Mutating a minibinder against a bacterial acyl-CoA thioesterase

The target is a bacterial acyl-CoA thioesterase, with this sequence: MKQISLRGRAYPSDLNHSGTVFGGWIMAKMDKAASIAVEDIVNSGAVTISVTDLHFLKPIRNGDIVTIYTEIIKVGNTSIQINVNVMVRCKQSHEEYSVTNAIFTFVTLNEDRKPINVRDVIRDDINDYVKELL

The starting design is a 69-residue minibinder: EDSDKVKEVEIEYKDNGGTRTFVVAIATINGDGSITITLPYFYNDLIDPDDLFRKAFDALADLPFELPQ

Predicted structure:
Amino acid sequence: MKQISLRGRAYPSDLNHSGTVFGGWIMAKMDKAASIAVEDIVNSGAVTISVTDLHFLKPIRNGDIVTIYTEIIKVGNTSIQINVNVMVRCKQSHEEYSVTNAIFTFVTLNEDRKPINVRDVIRDDINDYVKELL
Amino acid sequence: EDSDKVKEVEIEYKDNGGTRTFVVAIATINGDGSITITLPYFYNDLIDPDDLFRKAFDALADLPFELPQ
């Protein structure tokens, strides 16, 4: 089930660090959005171990409203895969479109920062969509 | 043989013994134009994720690839 994990506006300082700040900036936001989705379903820490199928479809312009949608798509033994889709709304036209998508993989960690089974740390208050992935 | 473009993301870390260099991510431009980033170690304590992804894209900026326009 797709959910909004982050919404914000692109600012000039986020775009003027180099020709590549745009990509790195949005990737950091996608990671934060995915980490929120993980925190909503587990009680433990978790870390990103990979980003796959990352596609940059369109640029993000100054002043665009950025909305990051997340959907948990798989729960492995110690891992969680999240589909992350970045939508923007143009400041001027109010047109909305997808600009970036990727799959983020997290590993759940115990207090010693070692992988722990996701099902041992799953929250009690998760929705039915997530329960069906277990 | 060379369908993928690969860059390692390194940081310097200073401790009691001096400065060390760590590979914190491996960034790949795949043959289909998509990107894979792998974090071979759990270095969240060593580098801010914002800085990690910025460095990964700076490393990829020198590689030829196309963005749809």

Every structure and binding outcome described here is a computer prediction, not a laboratory measurement.

When P49R is introduced into the starting design, predicted binding improves. Pro49, in the binder's second helix, only grazes the target's Asp31, while arginine lies against that aspartate and forms a salt bridge with it. The pairing makes chemical sense, but the mutation also swaps a rigid ring for a flexible side chain, so charge need not be the cause. P49R is kept, and this design becomes the running best.

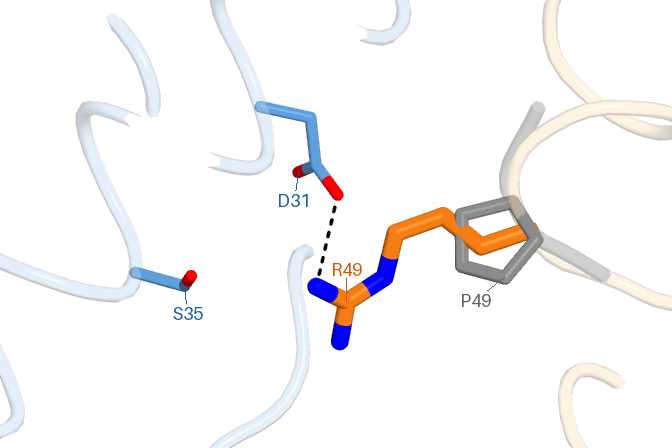
P49R near the target's Asp31 and Ser35, with the old side chain in gray, the new one in orange and target residues in blue. Here and below, any dashes link polar atoms that lie close in one sampled model; the text counts only contacts that most of the models share.

In the F57K variant, predicted recognition of the target is far poorer. Phe57, also in the binder's second helix, covers the target's Thr20, Gly23, Gly24, Met27 and Phe56. Lysine keeps only Gly24, and a salt bridge from binder Asp50 to target Lys32 disappears too. Glycines leave a shallow surface that probably suits a broad, flat ring better than a narrow chain. Phenylalanine stays.

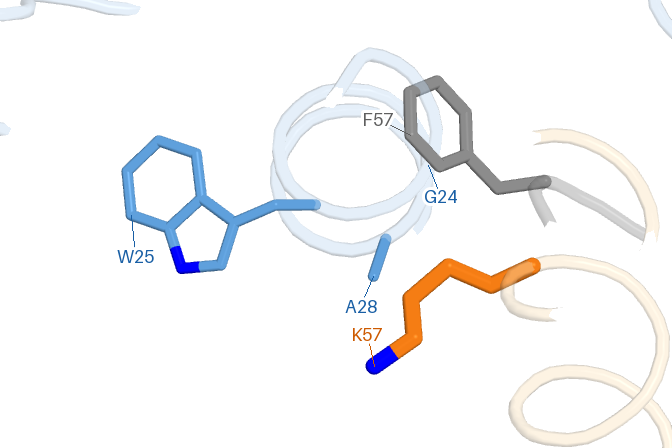
F57K with the target's Gly24, Trp25 and Ala28, the old binder laid onto the new pose.

After P68R, binding is predicted to be reduced. Pro68 sits in the loop at the binder's end, resting against the target's Phe56, Leu57, Lys58 and Pro59. Arginine finds no lasting contact, which suggests that the compact proline ring supplies both a fitting surface and a restraint on the loop. The mutation is dropped.

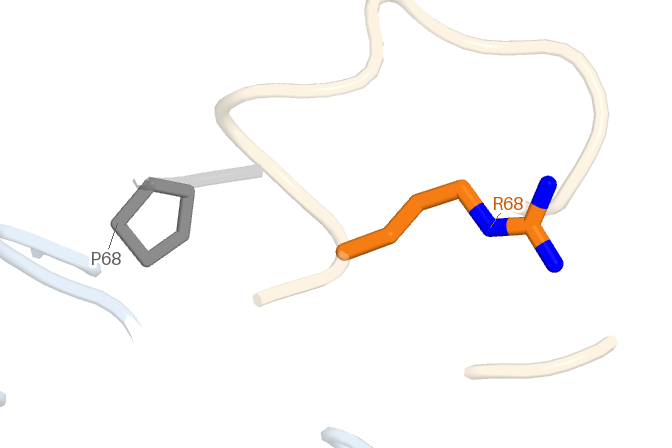
P68R with the old binder laid onto the new pose and no target residue close enough to draw.

The next trial changes the binder by L39V, and the computed result is weaker binding. Leu39, on the binder's third strand, touches the target's Thr48 and Ile49 and makes a backbone hydrogen bond to Ile49. Valine preserves both interactions with Ile49 but loses Thr48, probably because it is too short to reach. Leucine is retained.

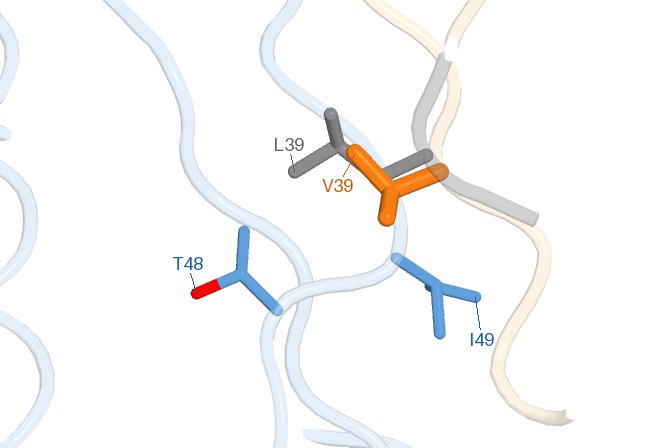
L39V beside the target's Thr48 and Ile49.

Against the target, the L39M form is predicted to perform on a par with the running best. Methionine keeps leucine's contacts with the target's Thr48 and Ile49, including the backbone bond, and binder Asn44 picks up a contact with target Val47. A nonpolar side chain with enough reach seems to be what matters here. With no clear gain, the running best is unchanged.

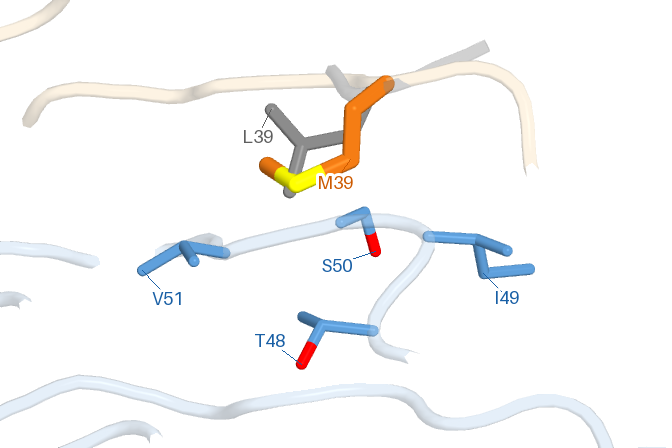
L39M with the target's Thr48, Ile49, Ser50 and Val51.

What A56L does to predicted binding, relative to the running best, is reduce it. Ala56, in the binder's second helix, just brushes the target's Met27, and the larger leucine does no more. The added bulk buys no packing, though the contacts do not explain why it hurts. Alanine stays.

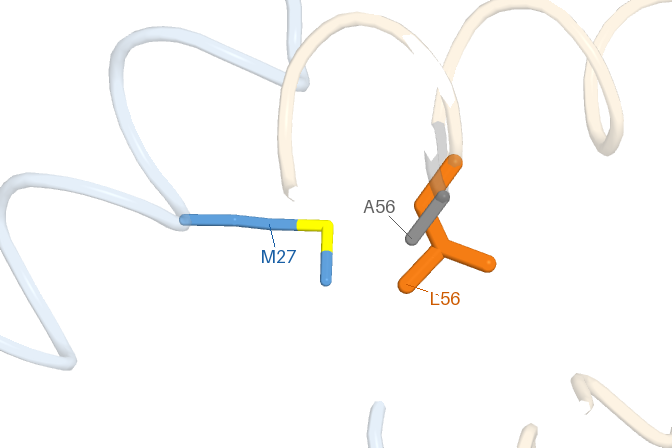
A56L next to the target's Met27.

When R49Q is introduced into the running best, predicted binding holds steady. Glutamine gives up the salt bridge to the target's Asp31 and makes only glancing contact with it. The bridge therefore looks dispensable, since a neutral polar side chain serves about as well at this helix position. Arg49 is carried forward.

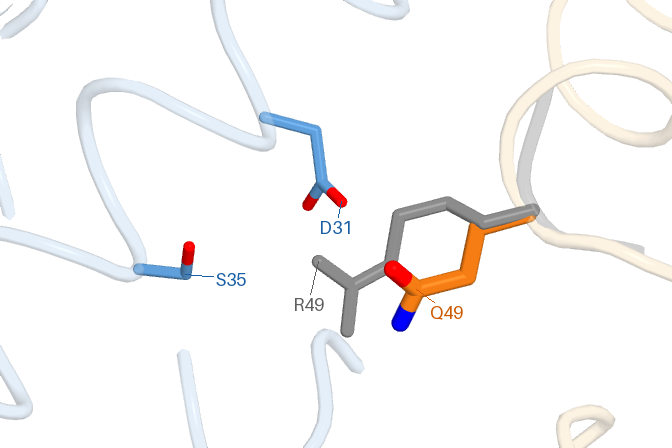
R49Q near the target's Asp31 and Ser35.

In the T38Y variant, modelled recognition of the target is poorer. Thr38, on the binder's third strand, skims the target's Ile49 and Ser50, and tyrosine engages them no more closely. The contacts offer no reason for the decline, and the mutation is discarded.

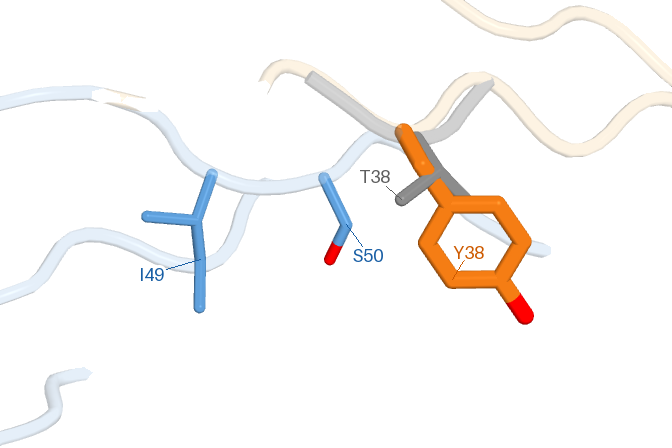
T38Y alongside the target's Ile49 and Ser50.

Binding after R49K is expected to be weaker. Lysine keeps the salt bridge to the target's Asp31 but not arginine's close packing against it, and binder Phe57 loses contact with target Met27. Since neutral glutamine is tolerated and positive lysine is less so, shape or hydrogen-bonding geometry may count for more than charge. Arginine remains.

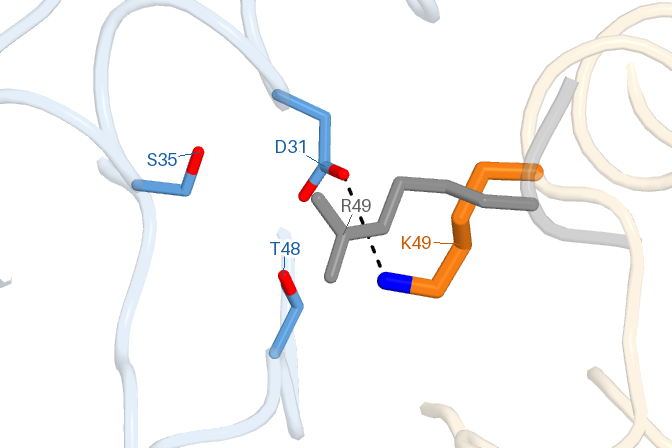
R49K with the target's Asp31, Ser35 and Thr48.

The binder is next changed by R49Y, and what follows is a large drop in predicted binding. The salt bridge goes, and tyrosine makes only faint contact with the target's Asp31, Val47 and Thr48. Binder Leu39 also loses its hold on target Thr48. A stiff, bulky ring may fit poorly here and unsettle the nearby strand, and the mutation is not kept.

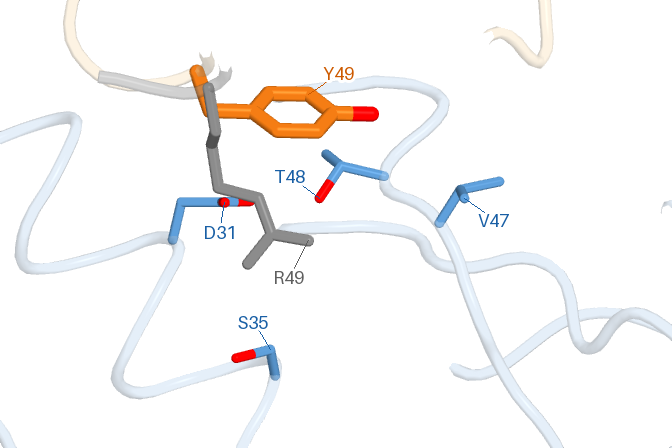
R49Y among the target's Asp31, Ser35, Val47 and Thr48.

The I37S form is predicted to perform far worse than the running best. Ile37, in the binder's third strand, leans on the target's Met27 and makes a backbone hydrogen bond to its Val51. With serine, the binder cannot be placed reliably, so there are no new contacts to interpret. A small polar side chain plausibly leaves this hydrophobic patch uncovered. The mutation is dropped.

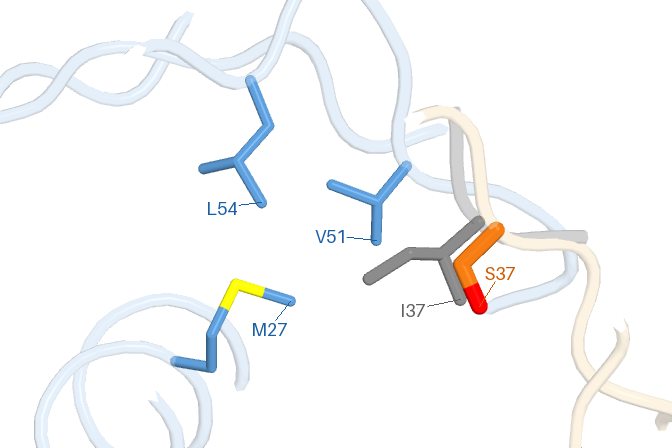
I37S with the target's Met27, Val51 and Leu54.

What I37Y does to predicted binding is improve it. Tyrosine keeps isoleucine's contact with the target's Met27 and the backbone bond to Val51, and it adds packing against the target's Val51 and Leu54. Together with the serine result, this suggests that the patch rewards a large side chain with plenty of nonpolar surface. I37Y joins P49R in the running best.

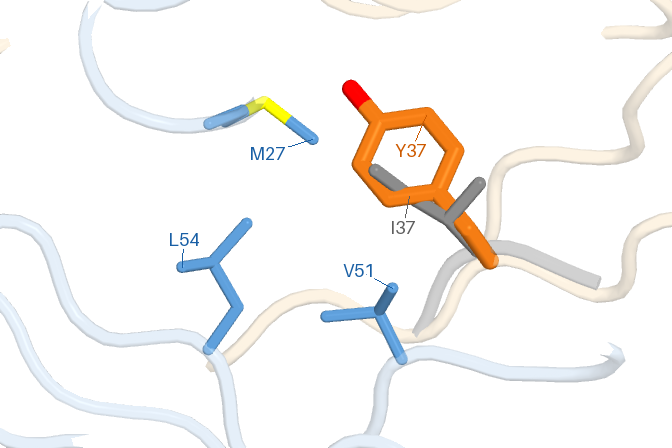
I37Y with the target's Met27, Val51 and Leu54.

When F65N is introduced into the running best, predicted binding declines sharply. Phe65, in the binder's end loop, rests on the target's Phe56, whereas asparagine holds no stable contact. Binder Pro68 also loses target Lys58, although binder Thr36 gains target Thr52. The meeting of two aromatic rings probably helps anchor the loop, a job a small amide is ill suited to. Phenylalanine is retained.

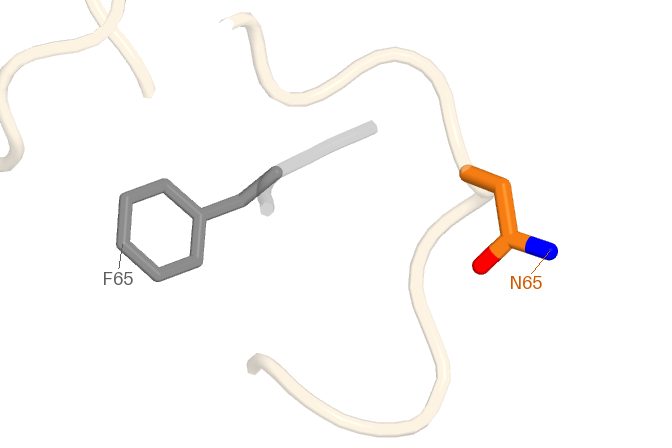
F65N with the old binder laid onto the new pose and no target residue near enough to show.

In the F57M variant, computed recognition of the target is much poorer. In the running best, the binder's Phe57 spans the target's Gly23, Gly24, Met27 and Phe56, but methionine yields no trustworthy arrangement of the complex. As lysine also fares badly, the likely requirement is the ring's shape, beyond simple hydrophobicity. The running best stands.

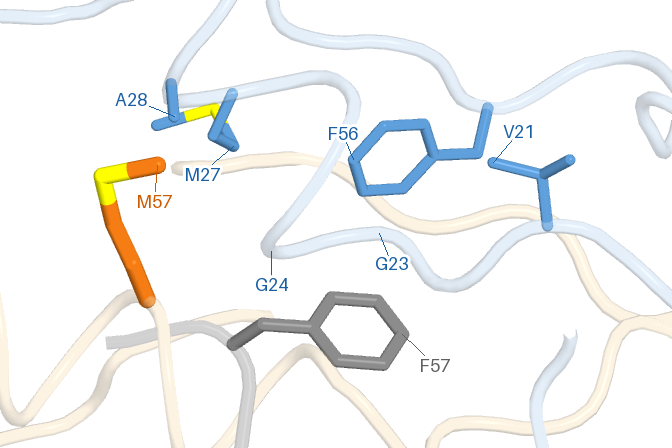
F57M among the target's Val21, Gly23, Gly24, Met27, Ala28 and Phe56.

After F53M, predicted binding is greatly reduced. The binder's Phe53, one helical turn from its Phe57, lies across Met27, Ala28 and Asp31 on a target helix. Methionine again leaves the binder's placement uncertain. A flexible chain may be unable to stand in for a rigid aromatic face against this helix, and the mutation is discarded.

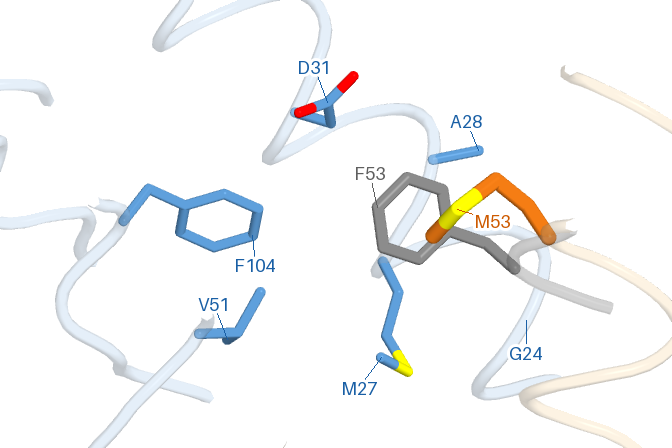
F53M laid onto the earlier design's pose, with the target's Gly24, Met27, Ala28, Asp31, Val51 and Phe104.

Changing the binder by S34H severely impairs predicted binding. Ser34, on the binder's third strand, tucks against the target's Asp53 and His55. The histidine variant has no dependable pose, so the cause is unclear, though its ring may be too large for the space between the strands. Serine stays.

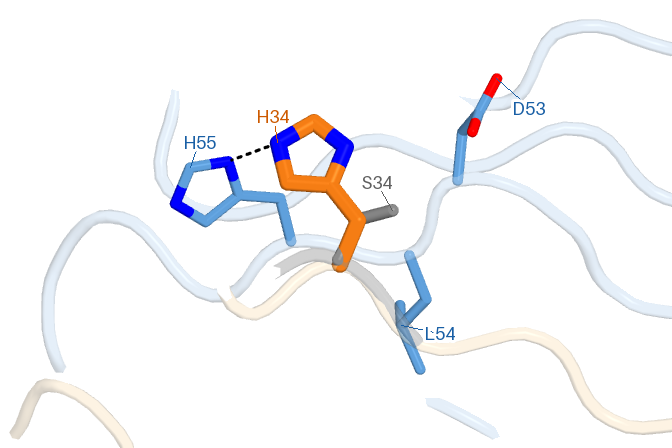
S34H beside the target's Asp53, Leu54 and His55.

The best design overall is I37Y+P49R. It is predicted to bind far better than the start, with a confidently modelled interface, and its sequence is: EDSDKVKEVEIEYKDNGGTRTFVVAIATINGDGSITYTLPYFYNDLIDRDDLFRKAFDALADLPFELPQ

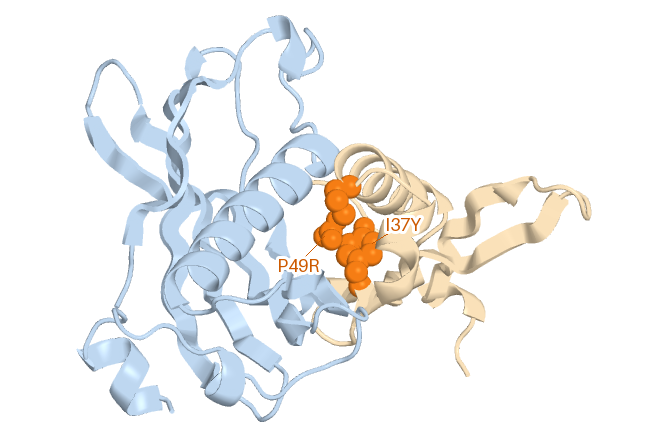
The whole final complex, with the target in pale blue, the binder in pale orange and the side chains changed by I37Y+P49R as orange spheres.

Against this target, the predictions favor a binder strand that pairs with the target's own, through backbone hydrogen bonds from binder Ile35, Tyr37 and Leu39 to target Leu54, Val51 and Ile49, respectively. Along the binder strand they prefer a small serine at 34, a large aromatic tyrosine at 37, and leucine or methionine at 39. In the binder's second helix they favor phenylalanines at 53 and 57 around the target's Met27, with arginine or glutamine at 49 near its Asp31. The binder's Phe65, Leu67 and Pro68 gather on the target's Phe56. Binder Tyr41 also meets target Val47 and Ile49, and binder Asp45 forms a salt bridge with target Arg113, though no trial tests either.

The predictions disfavor replacing the binder's Phe53, Phe57, Phe65 or Pro68 with flexible or polar side chains, shrinking its residues 37 or 39, adding bulk at 34, 38 or 56, and placing lysine or tyrosine at 49. On the whole, they favor close-fitting nonpolar surfaces more consistently than added charge.